Nanobody substitutions at the surface of Holospora BolA

The target was the transcriptional regulator BolA from Holospora, or possibly one domain of it: MNFTTDSSVTNVVWVHQQLIQAFPGALVTVTDTRKDDQHLSVHIITALFKDVSLIQRHRQVYSALQGETGYRVHALSLCTQTPEEAS

The starting binder was a nanobody (VHH) of 113 residues: QVQLQESGGGLVQAGGSLRLSCAASGNIFSIYAMGWYRQAPGKEREFVAAININGVTQYADSVKGRFTISRDNAKNTVYLQMNSLKPEDTAVYYCASGAAGYWGQGTQVTVSS

Structure prediction before any mutation:
Amino acid sequence: MNFTTDSSVTNVVWVHQQLIQAFPGALVTVTDTRKDDQHLSVHIITALFKDVSLIQRHRQVYSALQGETGYRVHALSLCTQTPEEAS
Amino acid sequence: QVQLQESGGGLVQAGGSLRLSCAASGNIFSIYAMGWYRQAPGKEREFVAAININGVTQYADSVKGRFTISRDNAKNTVYLQMNSLKPEDTAVYYCASGAAGYWGQGTQVTVSS
């Protein structure tokens, strides 16, 4: 998979695209909490998080964003759940 | 240098079976979910199946009941057992760890009618 930085898309769209590619079948919601495209809230629900620790889930999410979070996005908050946890 | 290596592709008649293998480096295999994707000529790459480090699986609707993903932790290998193959399953199949950003080189599967 060829990941490129494309400044023509918002960070909301970019984060969403990276996460749906990295976590197939996941339900991903990205919210721009301050309307500045810099303070994003991510909610990601996937069965692939079952029995994966919270620290490991967050690590996987940051890995999927290729180290761009501190560079591209000022702040990112994560809610990582399985479908069972979300129901 | 090679992080993911697929094998097992080939030519098979419709209704037949194939088993694909993907050998992965241990640091990818033990941390990230592994999956299979496929791409037919002129089409976008699509998700097929995934398995997490604990053995939890997901499948695309088009392959549910026909394909089975599994893992062998001793060999750092993921398998895709493909049964009841159809001509529309013809594609290059890629092993991938999407969260790690690694892709294999692909293996061709061709299903003849």

The site on the target comprised helical residues Q21, A22, A47, L48, F49, Q56, R59, Q60, S63 and A64, with loop residues F23, P24, K50, D51 and V52. All structures and outcomes here were computed, and none was tested experimentally. Numbering is sequential along each chain and follows no antibody scheme.

At the start, the binder's CDR1 (I31, Y32) met target Q56, Q60 and S63, and its CDR2 (A50, N52, N54, V56) lay along target L48, K50 and D51. Framework Y37 and F47 rested on target P24, while A99 in CDR3 engaged target F23, S63 and A64. Every trial made substitutions in the baseline, meaning the best binder up to that point, and was compared with it.

Trial 1 combined A50Y in CDR2 with G98L in CDR3 and was predicted to weaken binding greatly. Binder A50 had packed against target L48, and G98 had only grazed target A22. Both substitutions added bulk, but the variant could not be placed reliably on the target, so neither could be singled out as the cause.

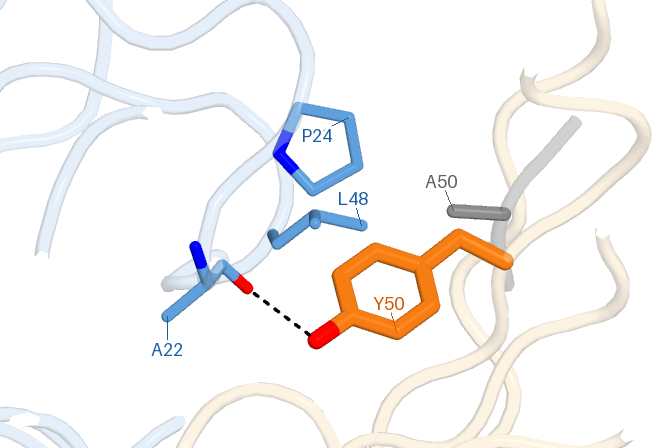
A50Y with target A22, P24 and L48; in the close-ups the old side chain is gray, the new one orange and the target's residues blue. Here and below, any dashes link polar atoms that lie close in one sampled model; the discussion ignores those that don't recur across predictions.

In trial 2, I31R in CDR1 and I53F in CDR2 gave a predicted loss. The backbone of binder I31 had hydrogen-bonded to target Q56 and Q60, while I53 had brushed target V52. The pair introduced a positive charge and an aromatic ring, but with the binding position uncertain, their effects on those contacts were unknown.

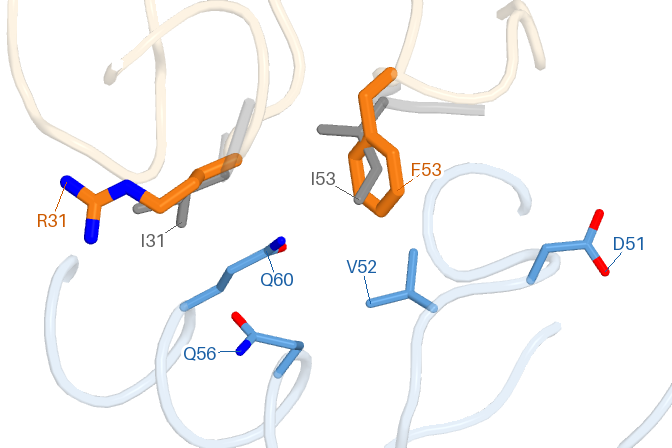
I31R and I53F with target D51, V52, Q56 and Q60.

Trial 3, I31L with Q58L in CDR2, was predicted to improve binding. Binder Q58 had skimmed target P24, G25, T46 and L48, whereas L58 packed against L48. Binder L31 kept the backbone hydrogen bond to target Q60 but not that to Q56. Replacing a polar amide with a hydrocarbon beside a target leucine plausibly helped, although the substitutions were not tested separately. Both entered the baseline.

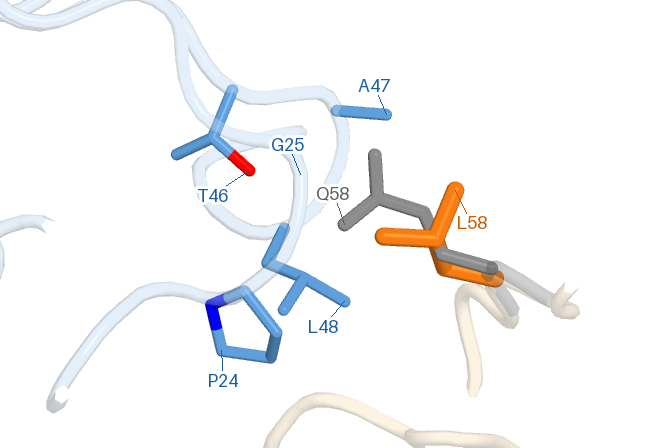
Q58L with target P24, G25, T46, A47 and L48.

For trial 4, L58F and G98H, predicted affinity was much lower. Rigid rings replaced the binder leucine that lay against target L48 and the glycine near target A22. Either might have been hard to accommodate, but no dependable complex emerged to show it.

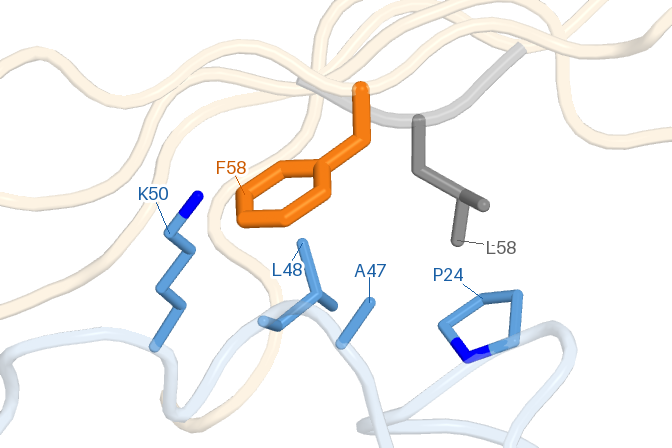
L58F with target P24, A47, L48 and K50.

Trial 5 paired Y32R with A99P and was predicted to be very damaging. Binder Y32 had lain against target Q60 and S63 and hydrogen-bonded to S63. Binder A99 had packed on target F23 and bonded through its backbone to target S63 and A64. Proline lacks an amide hydrogen and restricts the backbone, so it may have disrupted that arrangement, while arginine traded a ring for a flexible charge. The variant's placement remained unresolved.

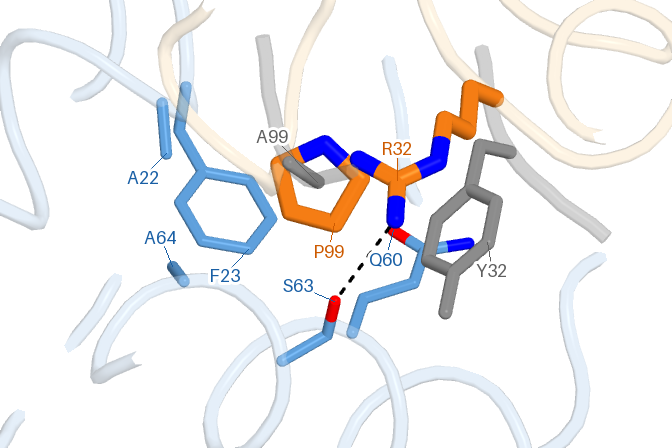
A99P and Y32R with target A22, F23, Q60, S63 and A64.

I53Y and A99S, in trial 6, were predicted to impair binding. Binder Y53 found no consistent partner, where I53 had lightly touched target V52. Binder S99 kept alanine's contacts and added a backbone-to-backbone hydrogen bond with target A22, and binder L31 regained the backbone bond to target Q56. The contacts did not explain the loss, and the added hydrogen bonds brought no overall benefit.

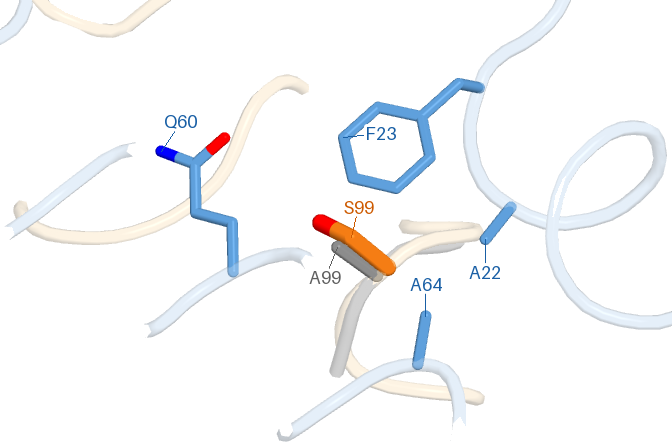
A99S with target A22, F23, Q60 and A64.

Trial 7 made I53L and V56I, both in CDR2, for a large predicted loss. Binder I56 still packed on target K50, but L53 grazed target Q60 instead of V52, and the whole nanobody shifted. Binder Y37 gained a hydrogen bond to the backbone of target I20, and binder F47 and A50 picked up target G25 and P24, respectively. Meanwhile, binder N54 lost its packing on target D51, and A99 lost its packing on target F23 and its bond to S63. The new contacts apparently did not make up for the old ones.

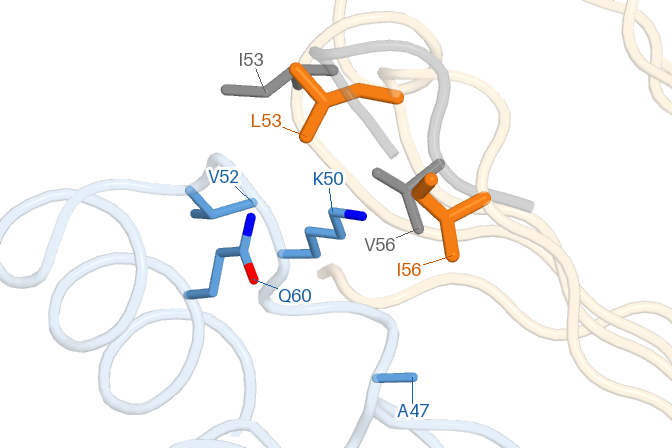
V56I and I53L with target A47, K50, V52 and Q60.

In trial 8, Y32F and A50Y were predicted to strengthen binding. Binder F32 still lay against target Q60 and S63, so the hydroxyl and its hydrogen bond to S63 seemed dispensable. Binder Y50 covered target P24 as well as L48, where alanine had reached only L48. Aromatic rings pack well against proline, which may have contributed. A50Y had also been in trial 1, so its effect evidently depended on the accompanying residues. Both substitutions were carried forward.

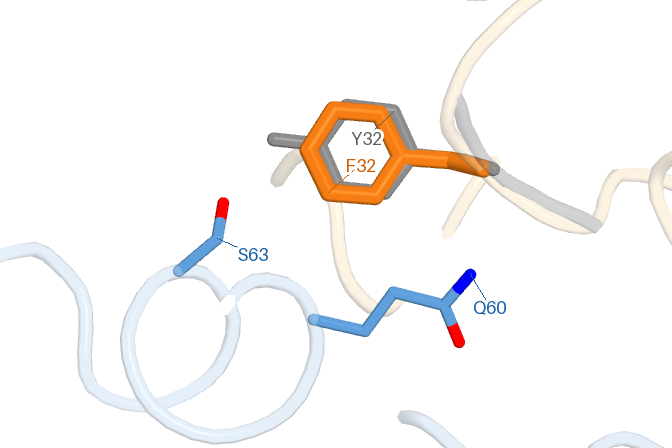
Y32F with target Q60 and S63.

Trial 9, G98V with A99N, was predicted to weaken binding sharply. In this baseline, binder A99 packed on target F23 and Q60 and held its backbone bonds to S63 and A64, while G98 remained near target A22. A branched valine next to a larger, polar asparagine might have disturbed this stretch of CDR3, but the modelled complex was too uncertain to tell.

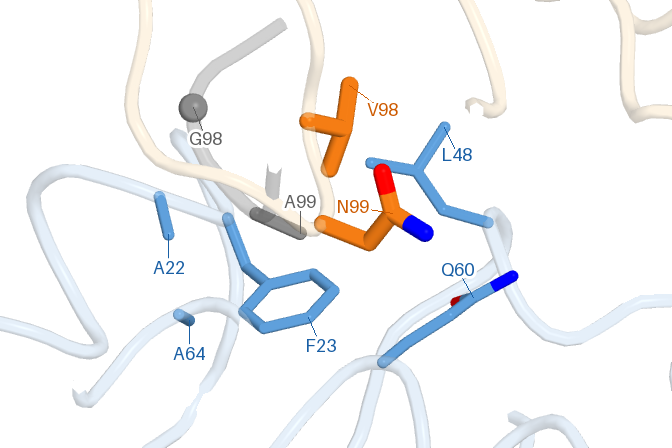
A99N and G98V with target A22, F23, L48, Q60 and A64.

L31I and G98L gave a large predicted loss in trial 10. Binder L31 had bonded to target Q60 through its backbone, as isoleucine had in the starting design, and G98 had made only slight contact with target A22. No reliable placement was found, and the earlier contacts offered no clear explanation.

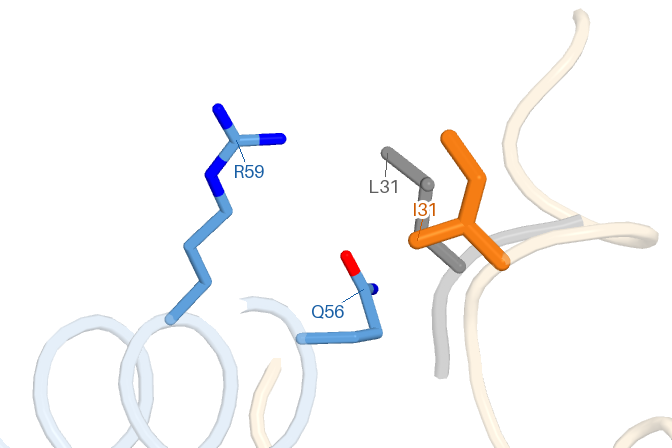
L31I with target Q56 and R59.

With I53V and G98L in trial 11, predicted affinity was far lower. Binder I53 had by now come to pack on target V52, which the shorter valine only brushed. Binder L98 packed against target A22, but neighboring A99 lost its contact with target F23. Thinner hydrophobic contact at V52 or F23 may have outweighed the addition at A22.

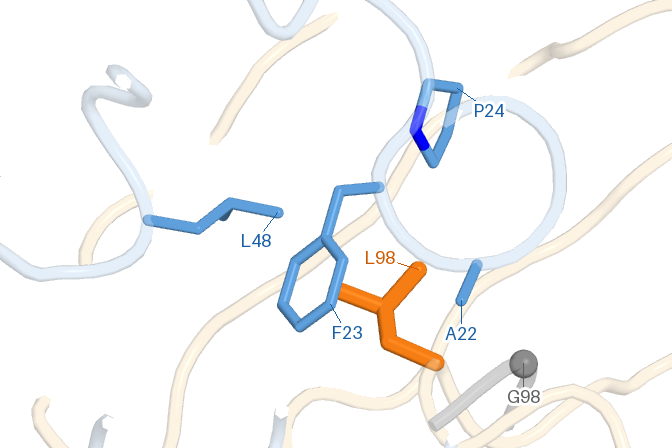
G98L with target A22, F23, P24 and L48.

Trial 12 introduced Y50L and N54D and was predicted to impair binding severely. Binder Y50 had spanned target P24 and L48, and N54 had packed on target D51 and hydrogen-bonded to its backbone. Leucine offered less surface than tyrosine, while aspartate would set one negative charge beside another and lacks asparagine's hydrogen-bond donor. These explanations remained tentative, as the variant had no well-defined position.

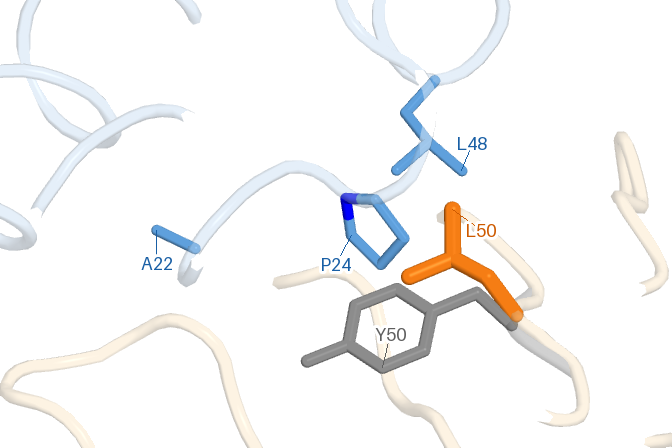
Y50L with target A22, P24 and L48, the variant overlaid on the earlier design's pose.

A99H and A100Y, both in CDR3, were predicted to be highly damaging in trial 13. Binder H99 hydrogen-bonded to target S63 but lacked alanine's packing on target F23 and Q60 and its backbone pairing with A64. Binder Y100 reached target Q66, where A100 had just touched S63. The larger residues probably kept the loop from lying as closely against the target.

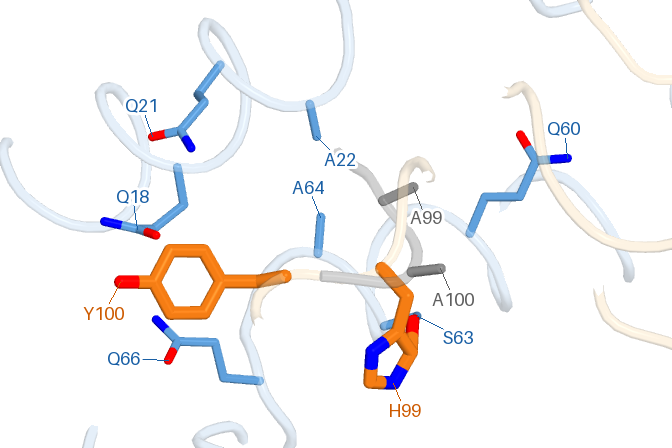
A99H and A100Y with target Q18, Q21, A22, Q60, S63, A64 and Q66.

Trial 14, L31S with Y50D, brought a steep predicted loss and no trustworthy complex. Serine could in principle have kept the backbone bond from binder L31 to target Q60. Aspartate, however, put a charge where the binder's ring had covered nonpolar target P24 and L48. That seemed the likelier problem, though the two were not separated.

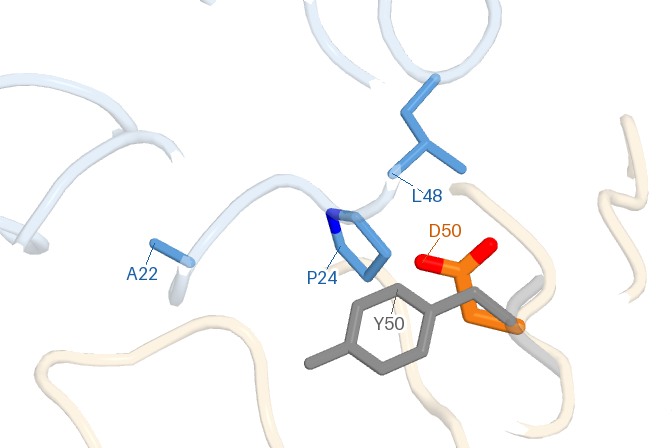
Y50D with target A22, P24 and L48, the variant overlaid on the earlier design's pose.

In trial 15, L31V and N52D were predicted to weaken binding greatly. Binder N52 had packed on target L48 and hydrogen-bonded to the backbone of L48 and K50. Aspartate has a similar shape but cannot ordinarily donate to backbone carbonyls, which may have mattered. Valine also shortened the binder side chain beside the backbone bond to target Q60. The structure was too uncertain to distinguish these effects.

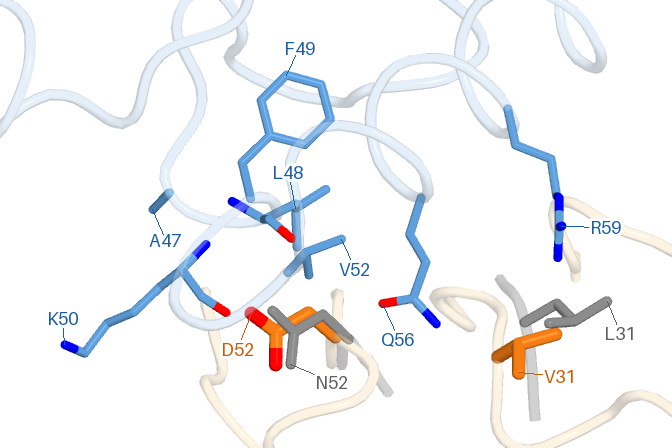
N52D and L31V with target A47, L48, F49, K50, V52, Q56 and R59, the variant overlaid on the earlier design's pose.

Predicted affinity was much lower for N54P and A99G in trial 16. Proline removed the binder asparagine that had engaged target D51, and glycine removed the methyl group that had faced target F23 and Q60. Stiffening CDR2 or loosening CDR3 could also have been costly, but no credible placement was obtained.

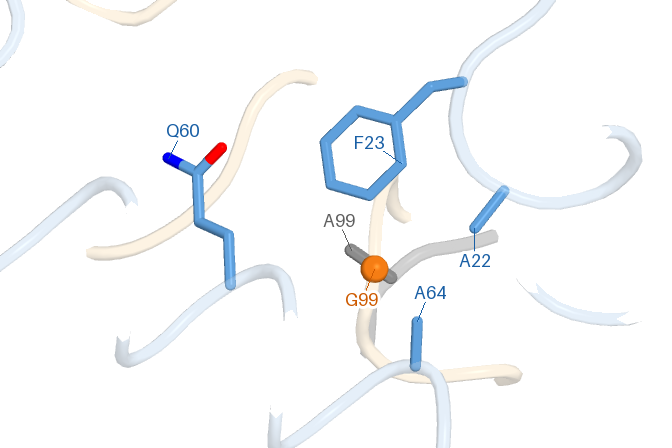
A99G with target A22, F23, Q60 and A64.

Trial 17 joined Y50K to G98L and was predicted to be strongly damaging. Lysine replaced the binder's ring over target P24 and L48, and leucine added bulk near target A22. The binding position was again unclear. A charge over that nonpolar patch may have been unfavorable, as in trial 14.

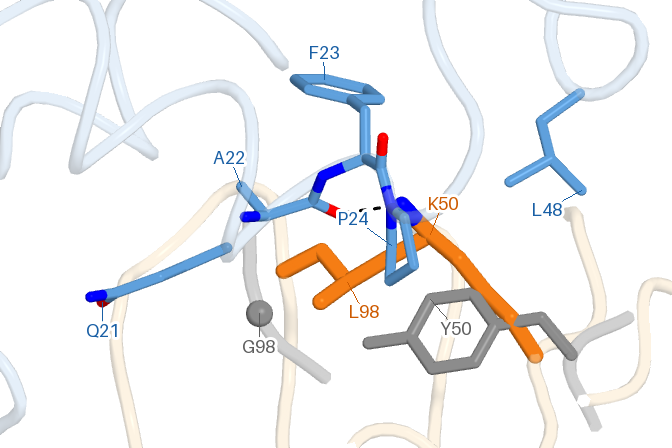
Y50K and G98L with target Q21, A22, F23, P24 and L48.

T57A in CDR2 and G98L, in trial 18, were predicted to be advantageous. Neither threonine nor alanine at binder position 57 held a lasting target contact, while L98 packed on target A22. Binder N54 regained a hydrogen bond to the backbone of target K50, and A99 lost its packing on target Q60. G98L had appeared in four predicted losses, so those may have reflected its partners, or T57A may have helped indirectly here. Both substitutions joined the baseline.

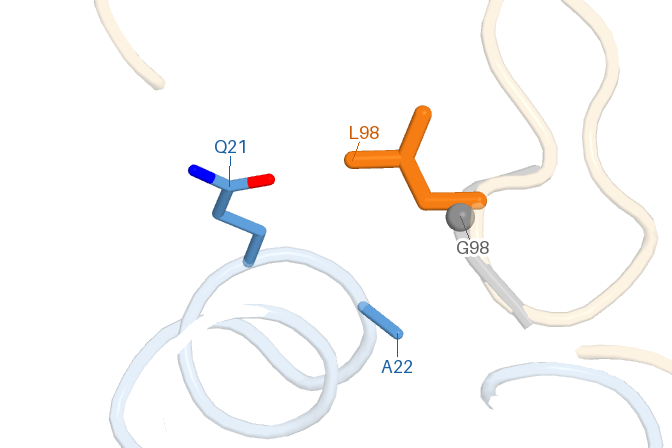
G98L with target Q21 and A22.

Trial 19, A33F in CDR1 with V56N, was predicted to impair binding greatly. Binder A33 had only skimmed target L48, whereas F33 packed against target F23, L48, F49 and Q60. Binder N56 kept valine's packing on target K50 and added hydrogen bonds to the K50 backbone and to D51. However, binder F32 lost its packing on target S63, and N54 lost its bond to the K50 backbone. The new side chains may have displaced their neighbors, though the contacts did not fully explain so large a loss.

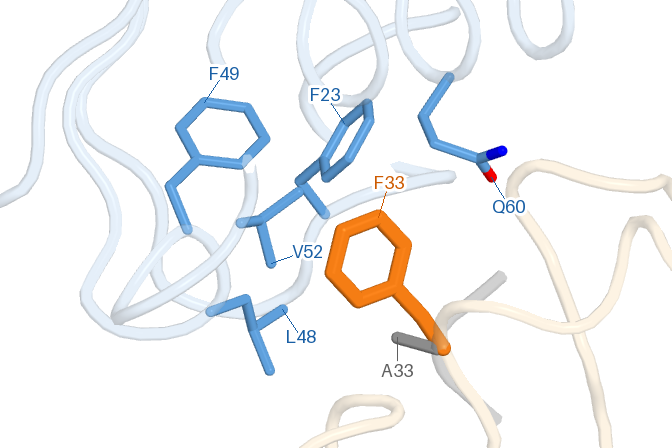
A33F with target F23, L48, F49, V52 and Q60.

The best design was therefore that of trial 18, carrying I31L, Y32F, A50Y, T57A, Q58L and G98L. Its interface was modelled with confidence, and its predicted affinity was far higher than that of the starting nanobody.

Its sequence was: QVQLQESGGGLVQAGGSLRLSCAASGNIFSLFAMGWYRQAPGKEREFVAYININGVALYADSVKGRFTISRDNAKNTVYLQMNSLKPEDTAVYYCASLAAGYWGQGTQVTVSS

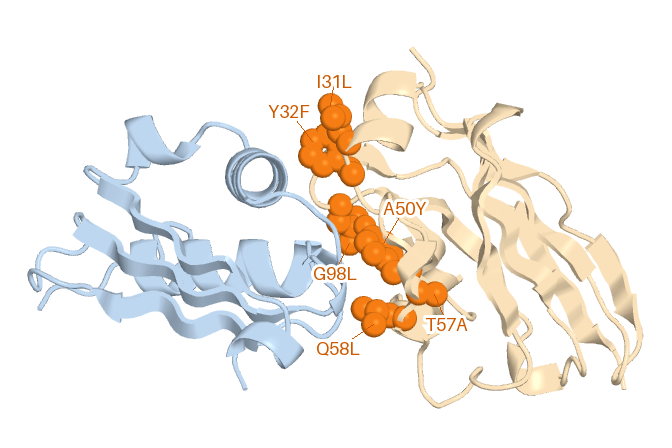
The whole final complex, with the target pale blue, the binder pale orange and side chains that differ from the start as orange spheres.

The predictions favored nonpolar cover for the target's hydrophobic surface: binder Y50 over target P24 and L48, F47 on P24, L58 on L48, I53 on V52 and, in a suitable background, L98 on A22. Along the target's L48 to D51 stretch, they favored neutral asparagines at binder positions 52 and 54 for hydrogen bonds to the backbone, with V56 against target K50. On the helix bearing target Q60, S63 and A64, they favored binder L31 with its backbone bond, an aromatic ring at 32, and a small alanine at 99 whose backbone could bond to S63 and A64.

Variants with a charge at binder positions 31, 32, 50, 52 or 54, a replacement for I53, V56 or A99, or a large ring at 33 were all predicted to bind less well, even when they gained contacts. Because every substitution came with a partner, these are patterns to avoid rather than verdicts on single residues. Overall, the predictions favored added hydrophobic packing that left most of the hydrogen bonding to the target's backbone in place.